# Fitting an antibody Fv to a DUF5666 domain-containing protein

The surface this antibody covers on its target, a DUF5666 domain-containing protein, is largely nonpolar. An N-terminal stretch runs through a short helix into a strand, and beside it a loop presents a glutamate.

Target sequence: MAFALAGFGPIGGQSAAGNLPAQYVYTSTDANSAIDASGYFNEVSGTLNVGDIIQVHGATGGTRTVTNHVVVSNASGVVDVSDGTVVAVVTDSD

Starting Fv: VH: QVQLQQSGPRLVRPSQTLSLTCAISGDSISSSYAVWSWIRQSPSRGLEWLGRTYLGNMRIDDYAVSVKSRITVNPDTSRNQFTLQLNSVTPEDTALYYCARRLTPYDHSGYYFDYWGQGTLVTVSS VL: QSALTQPASVSGSPGQSITISCTGTSSDIGRYNYVSWYQQHPDKAPKVLLYEDSKRPSGVSSRFSGSKSGNTASLTISGLQAEDQADYHCSSFAGGEPIVFGGGTKLTVL

Here is the predicted structure of the unmutated complex.
């Protein structure tokens, strides 16, 4: 279970001044509990800033989870994200 | 087949900039499954990863802490190549420099360097 | 991340089996399944022998095999041949860049 660059990408453009939080998407077969662990996003620490949002599509080999996470710290190359706010469980309620 | 061909000077004076080029054939520098890396080798430190560039969904670069203030890895998509620039060199930067392709787990499984350049011995001396 | 520990040298006779160890930590070898092994002949670039602990790329002899227990990975070379005389390097994923390398092992075929 490990961060994969191919699953990480931007949502939309950046501000010209670079003064707005960026938004990213991340998709992985890893479970949310692995993805939101401290250090999971270290490979992109040079890209992420505190306050950026990462929409995570986790457990994609099974029942997909979709959660939003805020980068809460990025110090000395170690990235911590919030536990995440559920966007939706991908299930049909009808 | 993938081939990596290195070029650049073999002698650099202290305080100057070391600059090496790695030309890629048989693959694209923009591949989503490949990370383009520089690794050096010396008798005292063995193999030492220096940095990389990745151009899949977006450009994502990373550098070893020991050289982070002095290093840049620059892709050139029009020539399908990438460069190493290491500023303010000292004799401790004398080493055999390799470029290498690293795979990412999405397309080719694993974190390993499957293709390497031929190596460039760079000597830093006055 | 600390370098992985390999013996400085090993030796064996033609036809024998030898094993080279690579010891890391619970943050690299013990956590992930991404140990790789490289063979390097004099004046040549490293060539991958094994990846994902024990998988062989196409064209690598089945005489090369890998295993792992806890924080220690092992490369085994069976049916030792003269051309196996080379340096051998291990590496492991450690949660990001850099991928960590061992110090290398010189194999002498006697």
């Amino acid at each position: 279970m490990a961060f994969a660059l191919a699953g990480f990408g931007p949502i939309g453009g950046q501000s010209a001044a670079g003064n707005l939080p960026a938004q990213y998407v991340y998709t992985s077969t890893d479970a949310n509990s692995a993805i939101d662990a401290s250090g999971y996003f270290n490979e992109v620490s040079g890209t992420l800033n505190v306050g950026d949002i990462i929409q995570v599509h986790g457990a994609t080999g099974g029942t997909r989870t979709v959660t939003n996470h805020v980068v809460v710290s990025n110090a000395s190359g170690v990235v911590d994200v919030s536990d995440g706010t559920v966007v939706a469980v991908v299930t049909d309620s009808d | 087949q993938v081939q990596l061909q290195q070029s650049g000077p073999r002698l650099v004076r202290p305080s100057q900039t070391l600059s090496l080029t790695c030309a890629i054939s048989g693959d694209s520098i923009s591949s989503s499954y490949a990370v383009w890396s520089w690794i050096r080798q010396s008798p005292s430190r063995g193999l030492e990863w220096l940095g990389r560039t990745y151009l899949g969904n977006m450009r994502i670069d990373d550098y070893a802490v020991s050289v982070k203030s002095r290093i840049t890895v620059n892709p050139d998509t029009s020539r399908n190549q990438f460069t190493l620039q290491l500023n303010s060199v000292t004799p401790e930067d004398t080493a055999l420099y390799y470029c290498a392709r690293r795979l990412t787990p999405y397309d080719h499984s694993g974190y390993y360097f499957d293709y390497w350049g031929q190596g460039t011995l760079v000597t830093v001396s006055s | 991340q600390s370098a992985l520990t390999q013996p400085a040298s090993v030796s064996g006779s033609p036809g024998q089996s030898i094993t080279i160890s690579c010891t890391g930590t619970s943050s690299d070898i013990g956590r992930y399944n991404y140990v790789s092994w490289y063979q390097q002949h004099p004046d040549k670039a490293p060539k991958v022998l094994l990846y994902e602990d024990s998988k062989r790329p196409s064209g690598v002899s089945s005489r090369f095999s890998g295993s792992k227990s806890g924080n220690t990975a092992s490369l085994t070379i069976s049916g030792l041949q003269a051309e196996d005389q080379a340096d051998y390097h291990c590496s492991s994923f450690a949660g990001g860049e850099p991928i960590v390398f061992g110090g290398g092992t010189k194999l002498t075929v006697l």

All structures and binding changes here are computed, and none has been confirmed by measurement. Antibody residues carry H: or L: for the heavy or light chain, target residues have no prefix, and numbering is sequential along each chain.

At the start, CDR-H2 covers L5, F8, P10, Y24 and V44, while H:R52 and H:R102 form salt bridges with E43. Each mutant is compared with the working design, the best so far.

## H:I60->W/H:Y111->L

H:I60 rests against L5, F8 and V44, and H:Y111 hydrogen-bonds to the F3 backbone. What follows from enlarging the first and making the second aliphatic? The pair is predicted to diminish binding greatly, and no reliable pose emerges. Crowding or a lost hydrogen bond could be responsible.

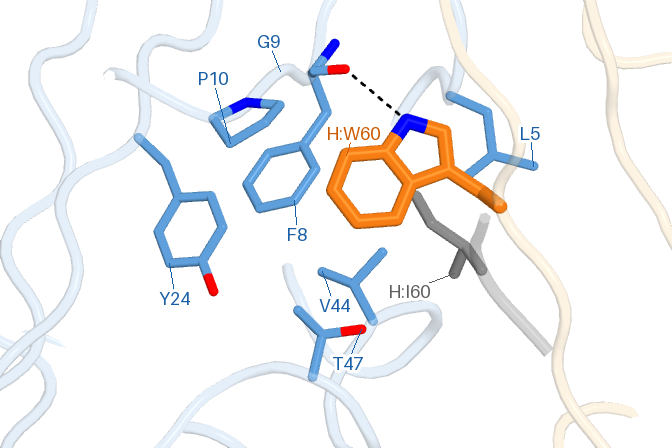
H:I60->W, with the old side chain gray, the new one orange, and target residues including L5, F8 and V44 blue. In every panel, a dashed line is a polar contact in that particular model; a bond that most other predictions lack is treated as absent in the text.

## H:Y54->N/H:Y106->F

H:Y54 lies on L5, and H:Y106 on A6 and G7, all in the helix. Can one do without its ring and the other without its hydroxyl? Predicted binding diminishes sharply. The pose is uncertain, though asparagine would plausibly cover a leucine poorly.

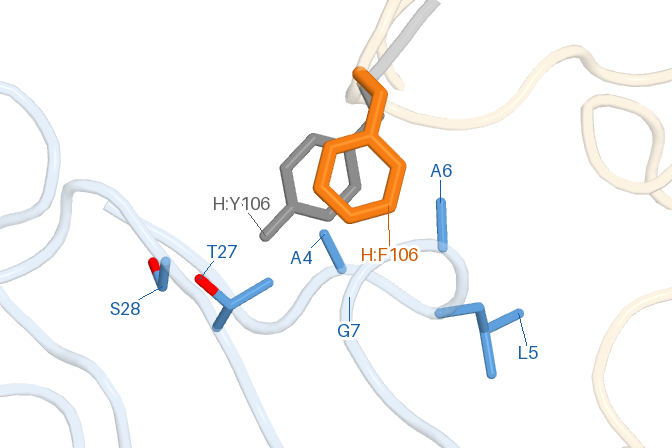
H:Y106->F, overlaid on the earlier pose, near A6, G7 and T27.

## H:N57->S/H:R102->G

How much depends on H:N57, which hydrogen-bonds to the backbone of A6 and F8, and H:R102, which pairs with E43? Shortening both is predicted to diminish binding severely, leaving no dependable pose. Glycine cannot form the salt bridge, and serine may not reach the backbone.

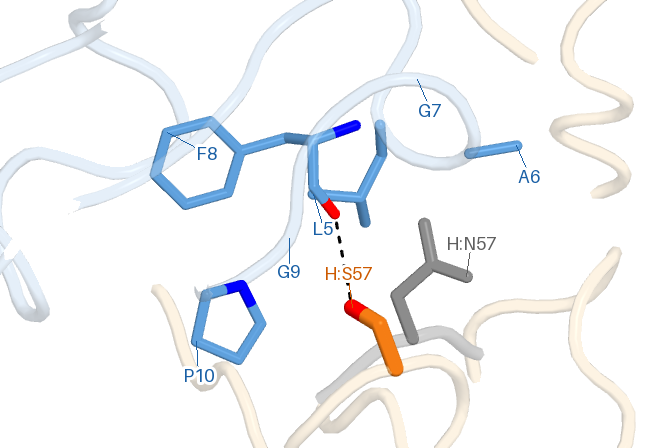
H:N57->S beside the target stretch from L5 to P10.

## L:E97->S

In CDR-L3, L:E97 holds a negative charge near the equally negative E43. What does neutralizing it do? Predicted binding is essentially unchanged, so the replacement is not kept. Serine grazes N42 while H:I60 loses its packing with L5. Any relief from repulsion may be small or offset.

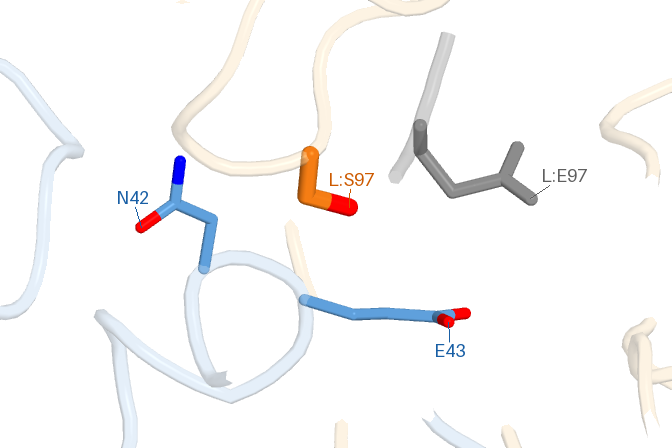
L:E97->S with N42 and E43.

## H:I60->Y

Does tyrosine suit the place H:I60 occupies among L5, F8 and V44? This mutant is predicted to diminish binding and cannot be placed with confidence. A long ring with a polar tip may fit this nonpolar patch less well than isoleucine.

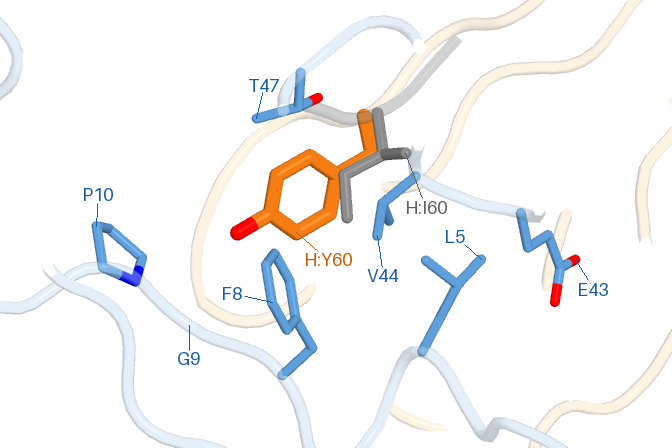
H:I60->Y with L5, F8, V44 and T47.

## H:Y54->R/L:G96->L

H:Y54 covers L5, while L:G96 in CDR-L3 just reaches E43. What if they gain charge and bulk, respectively? Computed binding diminishes greatly, and the pose is unresolved. Either replacement could be responsible, since each puts charged and nonpolar groups side by side.

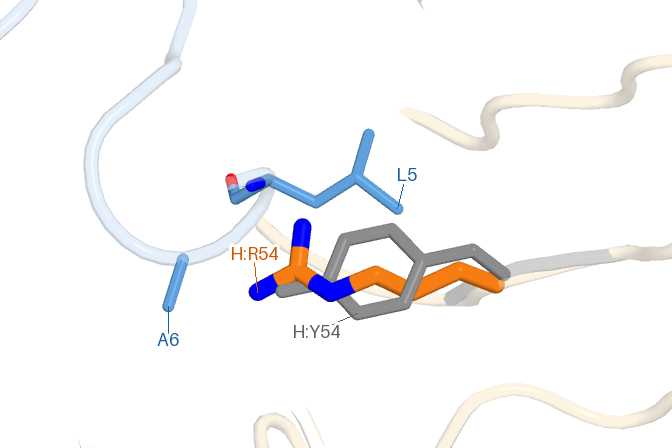
H:Y54->R, overlaid on the earlier pose, with L5 and A6.

## H:Y54->W/L:Y34->F

Are aromatic rings interchangeable at H:Y54, against L5, and at L:Y34, which skims A2 from CDR-L1? The exchange is predicted to diminish binding. With no trustworthy pose, the wider indole and the missing hydroxyls all remain possible causes.

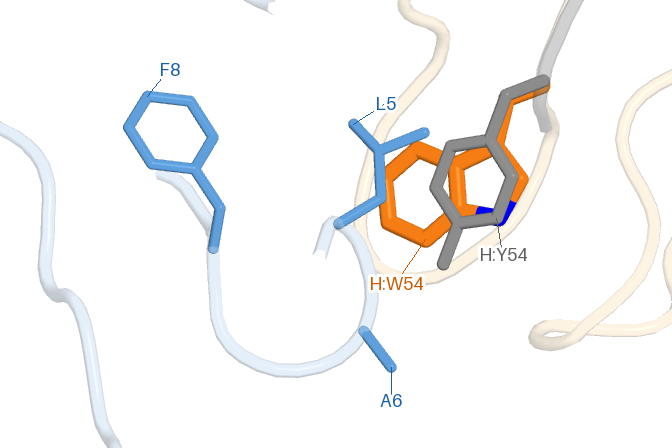
H:Y54->W with L5, A6 and F8.

## L:G96->L

What does leucine do by itself at L:G96, on the edge of E43? It is predicted to diminish binding greatly, with no settled pose. The loop probably needs glycine's smallness or flexibility. This replacement could therefore account for the earlier loss alongside H:Y54->R, leaving arginine's effect unknown.

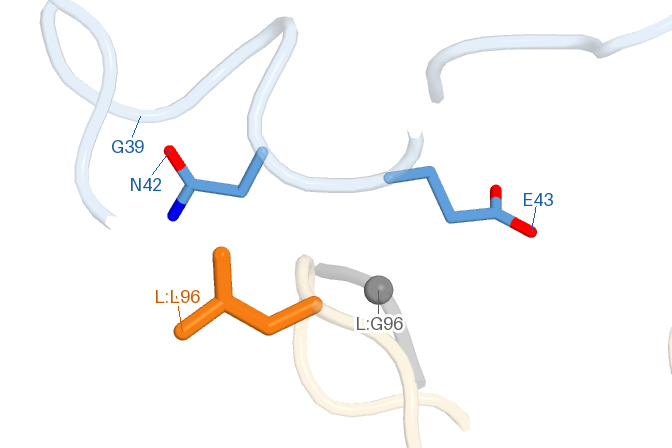
L:G96->L, overlaid on the earlier pose, with G39, N42 and E43.

## H:I60->L/L:E97->D

H:I60 meets L5, F8 and V44, and L:E97 neighbors E43. How do their close chemical relatives fare? Predicted binding stays about level, and neither is kept. Leucine retains those contacts and adds T47, but aspartate still puts like charge near E43, and H:R52 loses its salt bridge. Gains and losses may cancel.

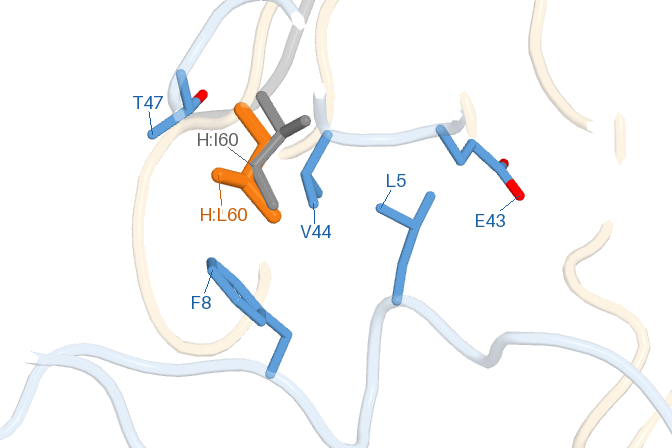
H:I60->L with L5, F8, V44 and T47.

## H:Y54->W/H:M58->F

H:Y54 sits on L5, and H:M58 lies across the strand residues F8, P10 and Y24. What does more aromatic surface bring? Binding is predicted to diminish, and the geometry is uncertain. Bulky, rigid rings may follow this surface less well than tyrosine and flexible methionine.

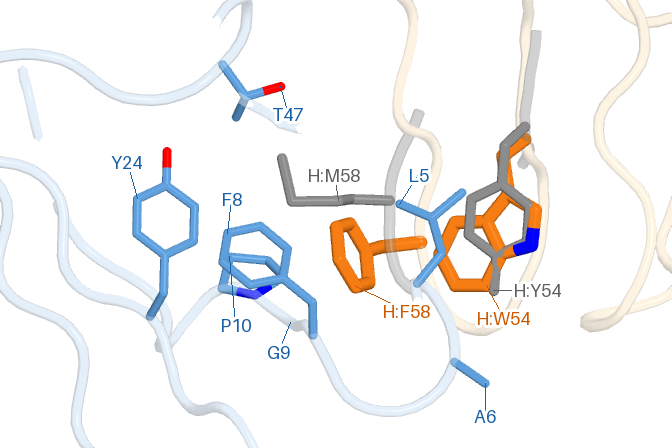
H:Y54->W/H:M58->F with L5, F8, P10 and Y24.

## H:T104->H

H:T104 in CDR-H3 lightly brushes A4, L5 and A6. How would histidine sit there? It is predicted to diminish binding. No clear pose results, but room beside the helix may be limited.

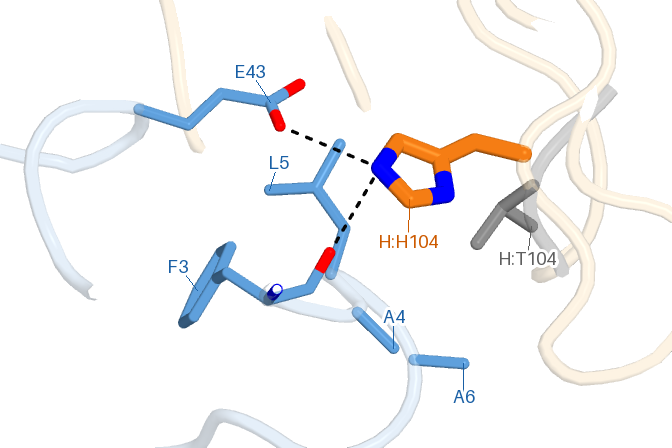
H:T104->H with A4, L5 and A6.

## L:F93->Y

L:F93 in CDR-L3 makes no consistent contact with the target. Does adding a hydroxyl matter? It is predicted to boost binding, and this mutant becomes the working design. Tyrosine now rests against A2, suggesting that its extra reach engages the N-terminal stretch while the ring keeps its place.

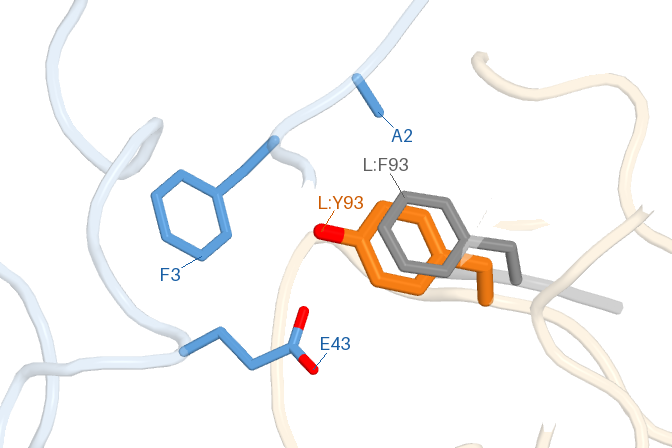
L:F93->Y with A2, F3 and E43.

## H:Y33->D/L:P98->F

Neither H:Y33 in CDR-H1 nor L:P98 in CDR-L3 touches the target steadily. What comes of an acid at one and a phenyl ring at the other? Together they are predicted to boost binding, and both are carried forward.

H:D33 grazes A6, while L:F98, H:R52 and H:Y111 now press against E43. H:I60 loosens from L5 and V44, and H:Y111 from A2. Enclosing the glutamate may explain the gain, although neither replacement is tested alone.

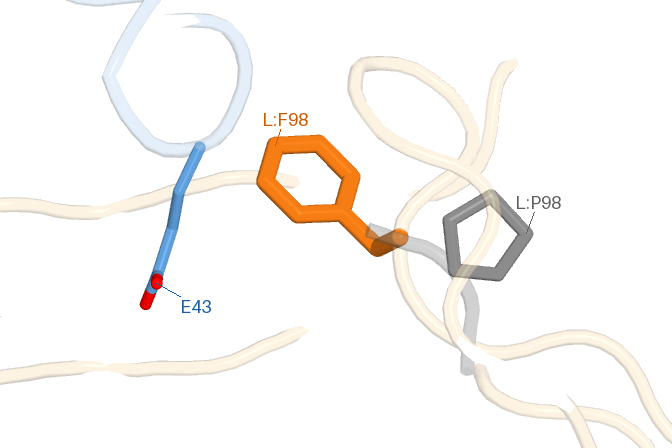
L:P98->F with E43.

## H:T104->Y/H:Y106->H

H:T104 now lies against L5 and hydrogen-bonds to its backbone, while H:Y106 covers A6, G7 and T27. What if the first grows and the second shrinks? Predicted binding diminishes steeply.

H:Y104 bonds to the backbone of F3, A4 and L5 and leans on the latter two, and H:M58 reaches G9. However, H:H106 makes no lasting contact, and packing is lost between H:R52 and E43 and between H:N57 and F8. The new contacts apparently cannot repay those losses.

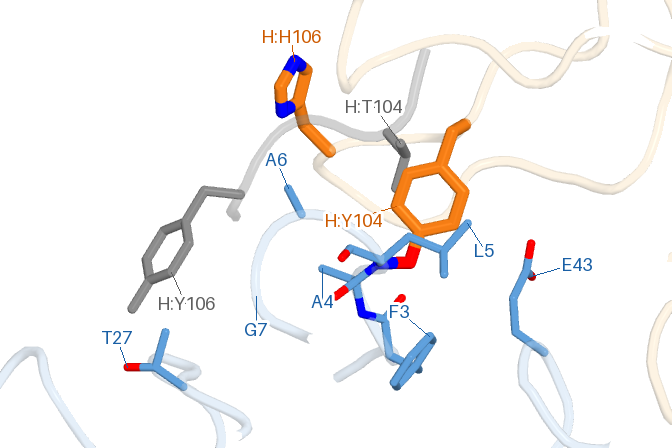
H:T104->Y/H:Y106->H with the stretch from F3 to G7 and with T27.

## H:I60->N/L:R31->S

H:I60 now only skims L5, F8, V44 and T47, and L:R31 in CDR-L1 hydrogen-bonds to the S38 backbone. Will small polar residues serve? They are predicted to diminish binding greatly, with no reliable pose. Even loose nonpolar cover may matter, or serine may fall short of S38.

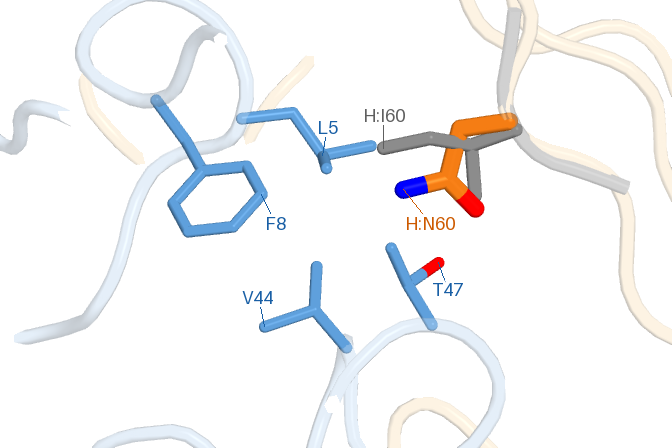
H:I60->N, overlaid on the earlier pose, with L5, F8, V44 and T47.

## H:H108->E/L:I99->Y

H:H108 in CDR-H3 scarcely meets A4, and L:I99 in CDR-L3 has no regular target partner. What happens with glutamate and tyrosine there? The pair is predicted to boost binding and joins the working design.

Their own contacts are unchanged and do not explain the result. Nearby, H:Y106 gains hydrogen bonds to T27 and the S28 backbone and settles against S28, so the effect may come through repositioning CDR-H3.

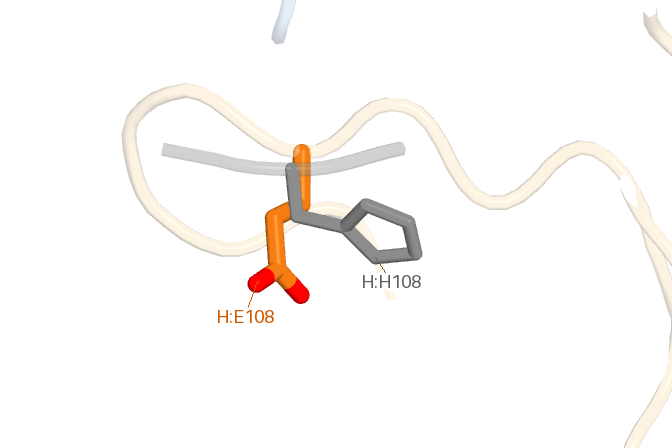
H:H108->E, with no target residue near enough to draw.

## H:S109->L/L:F98->N

H:S109 hydrogen-bonds to the F3 backbone, and L:F98 flanks E43. Can the polar site turn nonpolar, and the nonpolar site polar? Computed binding diminishes greatly.

Leucine loses the hydrogen bond and merely brushes A2, F3 and E43, while asparagine has no stable contact. H:Y106 gives up its bonds to T27 and S28 and returns to A6 and G7. Both direct and indirect losses probably contribute.

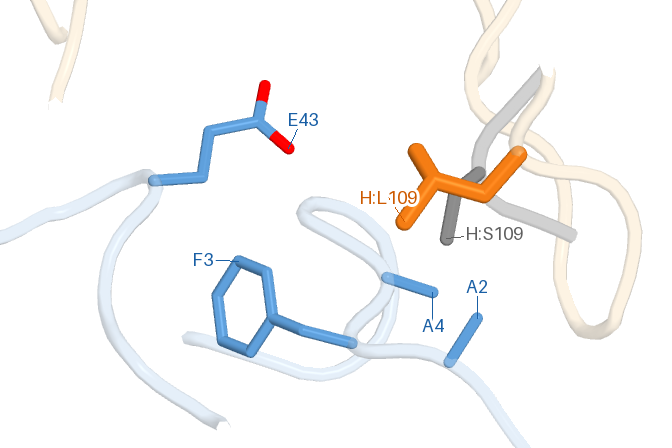
H:S109->L with A2, F3, A4 and E43.

## H:Y54->I/L:G95->R

H:Y54 now both covers L5 and bonds to its backbone, while L:G95 in CDR-L3 grazes N42. What do isoleucine and arginine offer? This mutant is predicted to diminish binding severely, and its pose is unresolved. Isoleucine's side chain cannot hydrogen-bond, and arginine may crowd the loop.

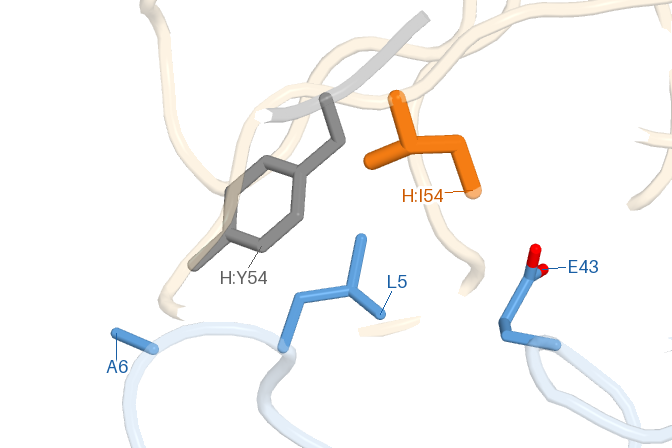
H:Y54->I with L5, A6 and E43.

## H:Y33->D/H:H108->E/L:F93->Y/L:P98->F/L:I99->Y

The best design overall carries these five replacements, which together are predicted to boost binding greatly over the start.

Final Fv: VH: QVQLQQSGPRLVRPSQTLSLTCAISGDSISSSDAVWSWIRQSPSRGLEWLGRTYLGNMRIDDYAVSVKSRITVNPDTSRNQFTLQLNSVTPEDTALYYCARRLTPYDESGYYFDYWGQGTLVTVSS VL: QSALTQPASVSGSPGQSITISCTGTSSDIGRYNYVSWYQQHPDKAPKVLLYEDSKRPSGVSSRFSGSKSGNTASLTISGLQAEDQADYHCSSYAGGEFYVFGGGTKLTVL

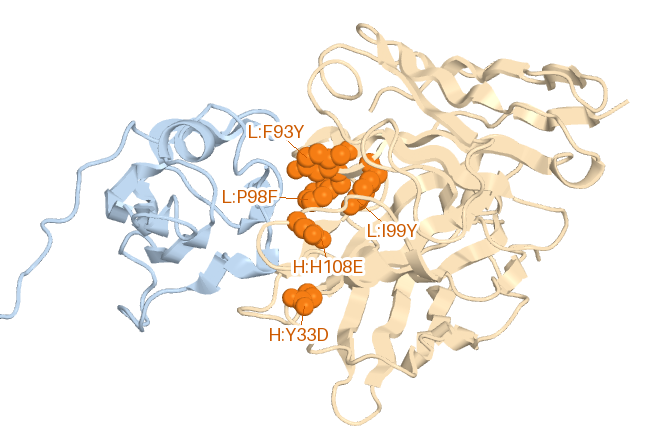
The final complex, with the target pale blue, the binder pale orange, and side chains that differ from the start as orange spheres.

## What this target wants from a binder

The predictions favor surrounding E43 with positive charge and aromatic rings. In the confidently modelled final interface, H:R52 and H:R102 supply salt bridges, H:Y111 and L:Y93 add hydrogen bonds and packing, and L:F98 lies alongside. Of the retained replacements, only L:F93->Y shows its benefit in isolation.

Along the N-terminal stretch, they favor side chains that can hydrogen-bond to backbone: H:Y54, H:N57, H:T104 and H:S109. Flexible, nonpolar H:M58 covers F8, P10 and Y24, and an aliphatic residue seems to suit the H:I60 position. Polar groups on H:Y106 and H:D107 extend the interface across T27, S28, T29 and T60.

The predictions argue against leucine at L:G96 and against rings at H:I60 or H:T104. Every mutant replacing H:Y54 or H:Y106 also fares worse, though always with a second replacement present. What they favor is keeping the established contacts while varying neighboring positions that have little hold on the target, sparing the CDR-L3 glycines and H:T104.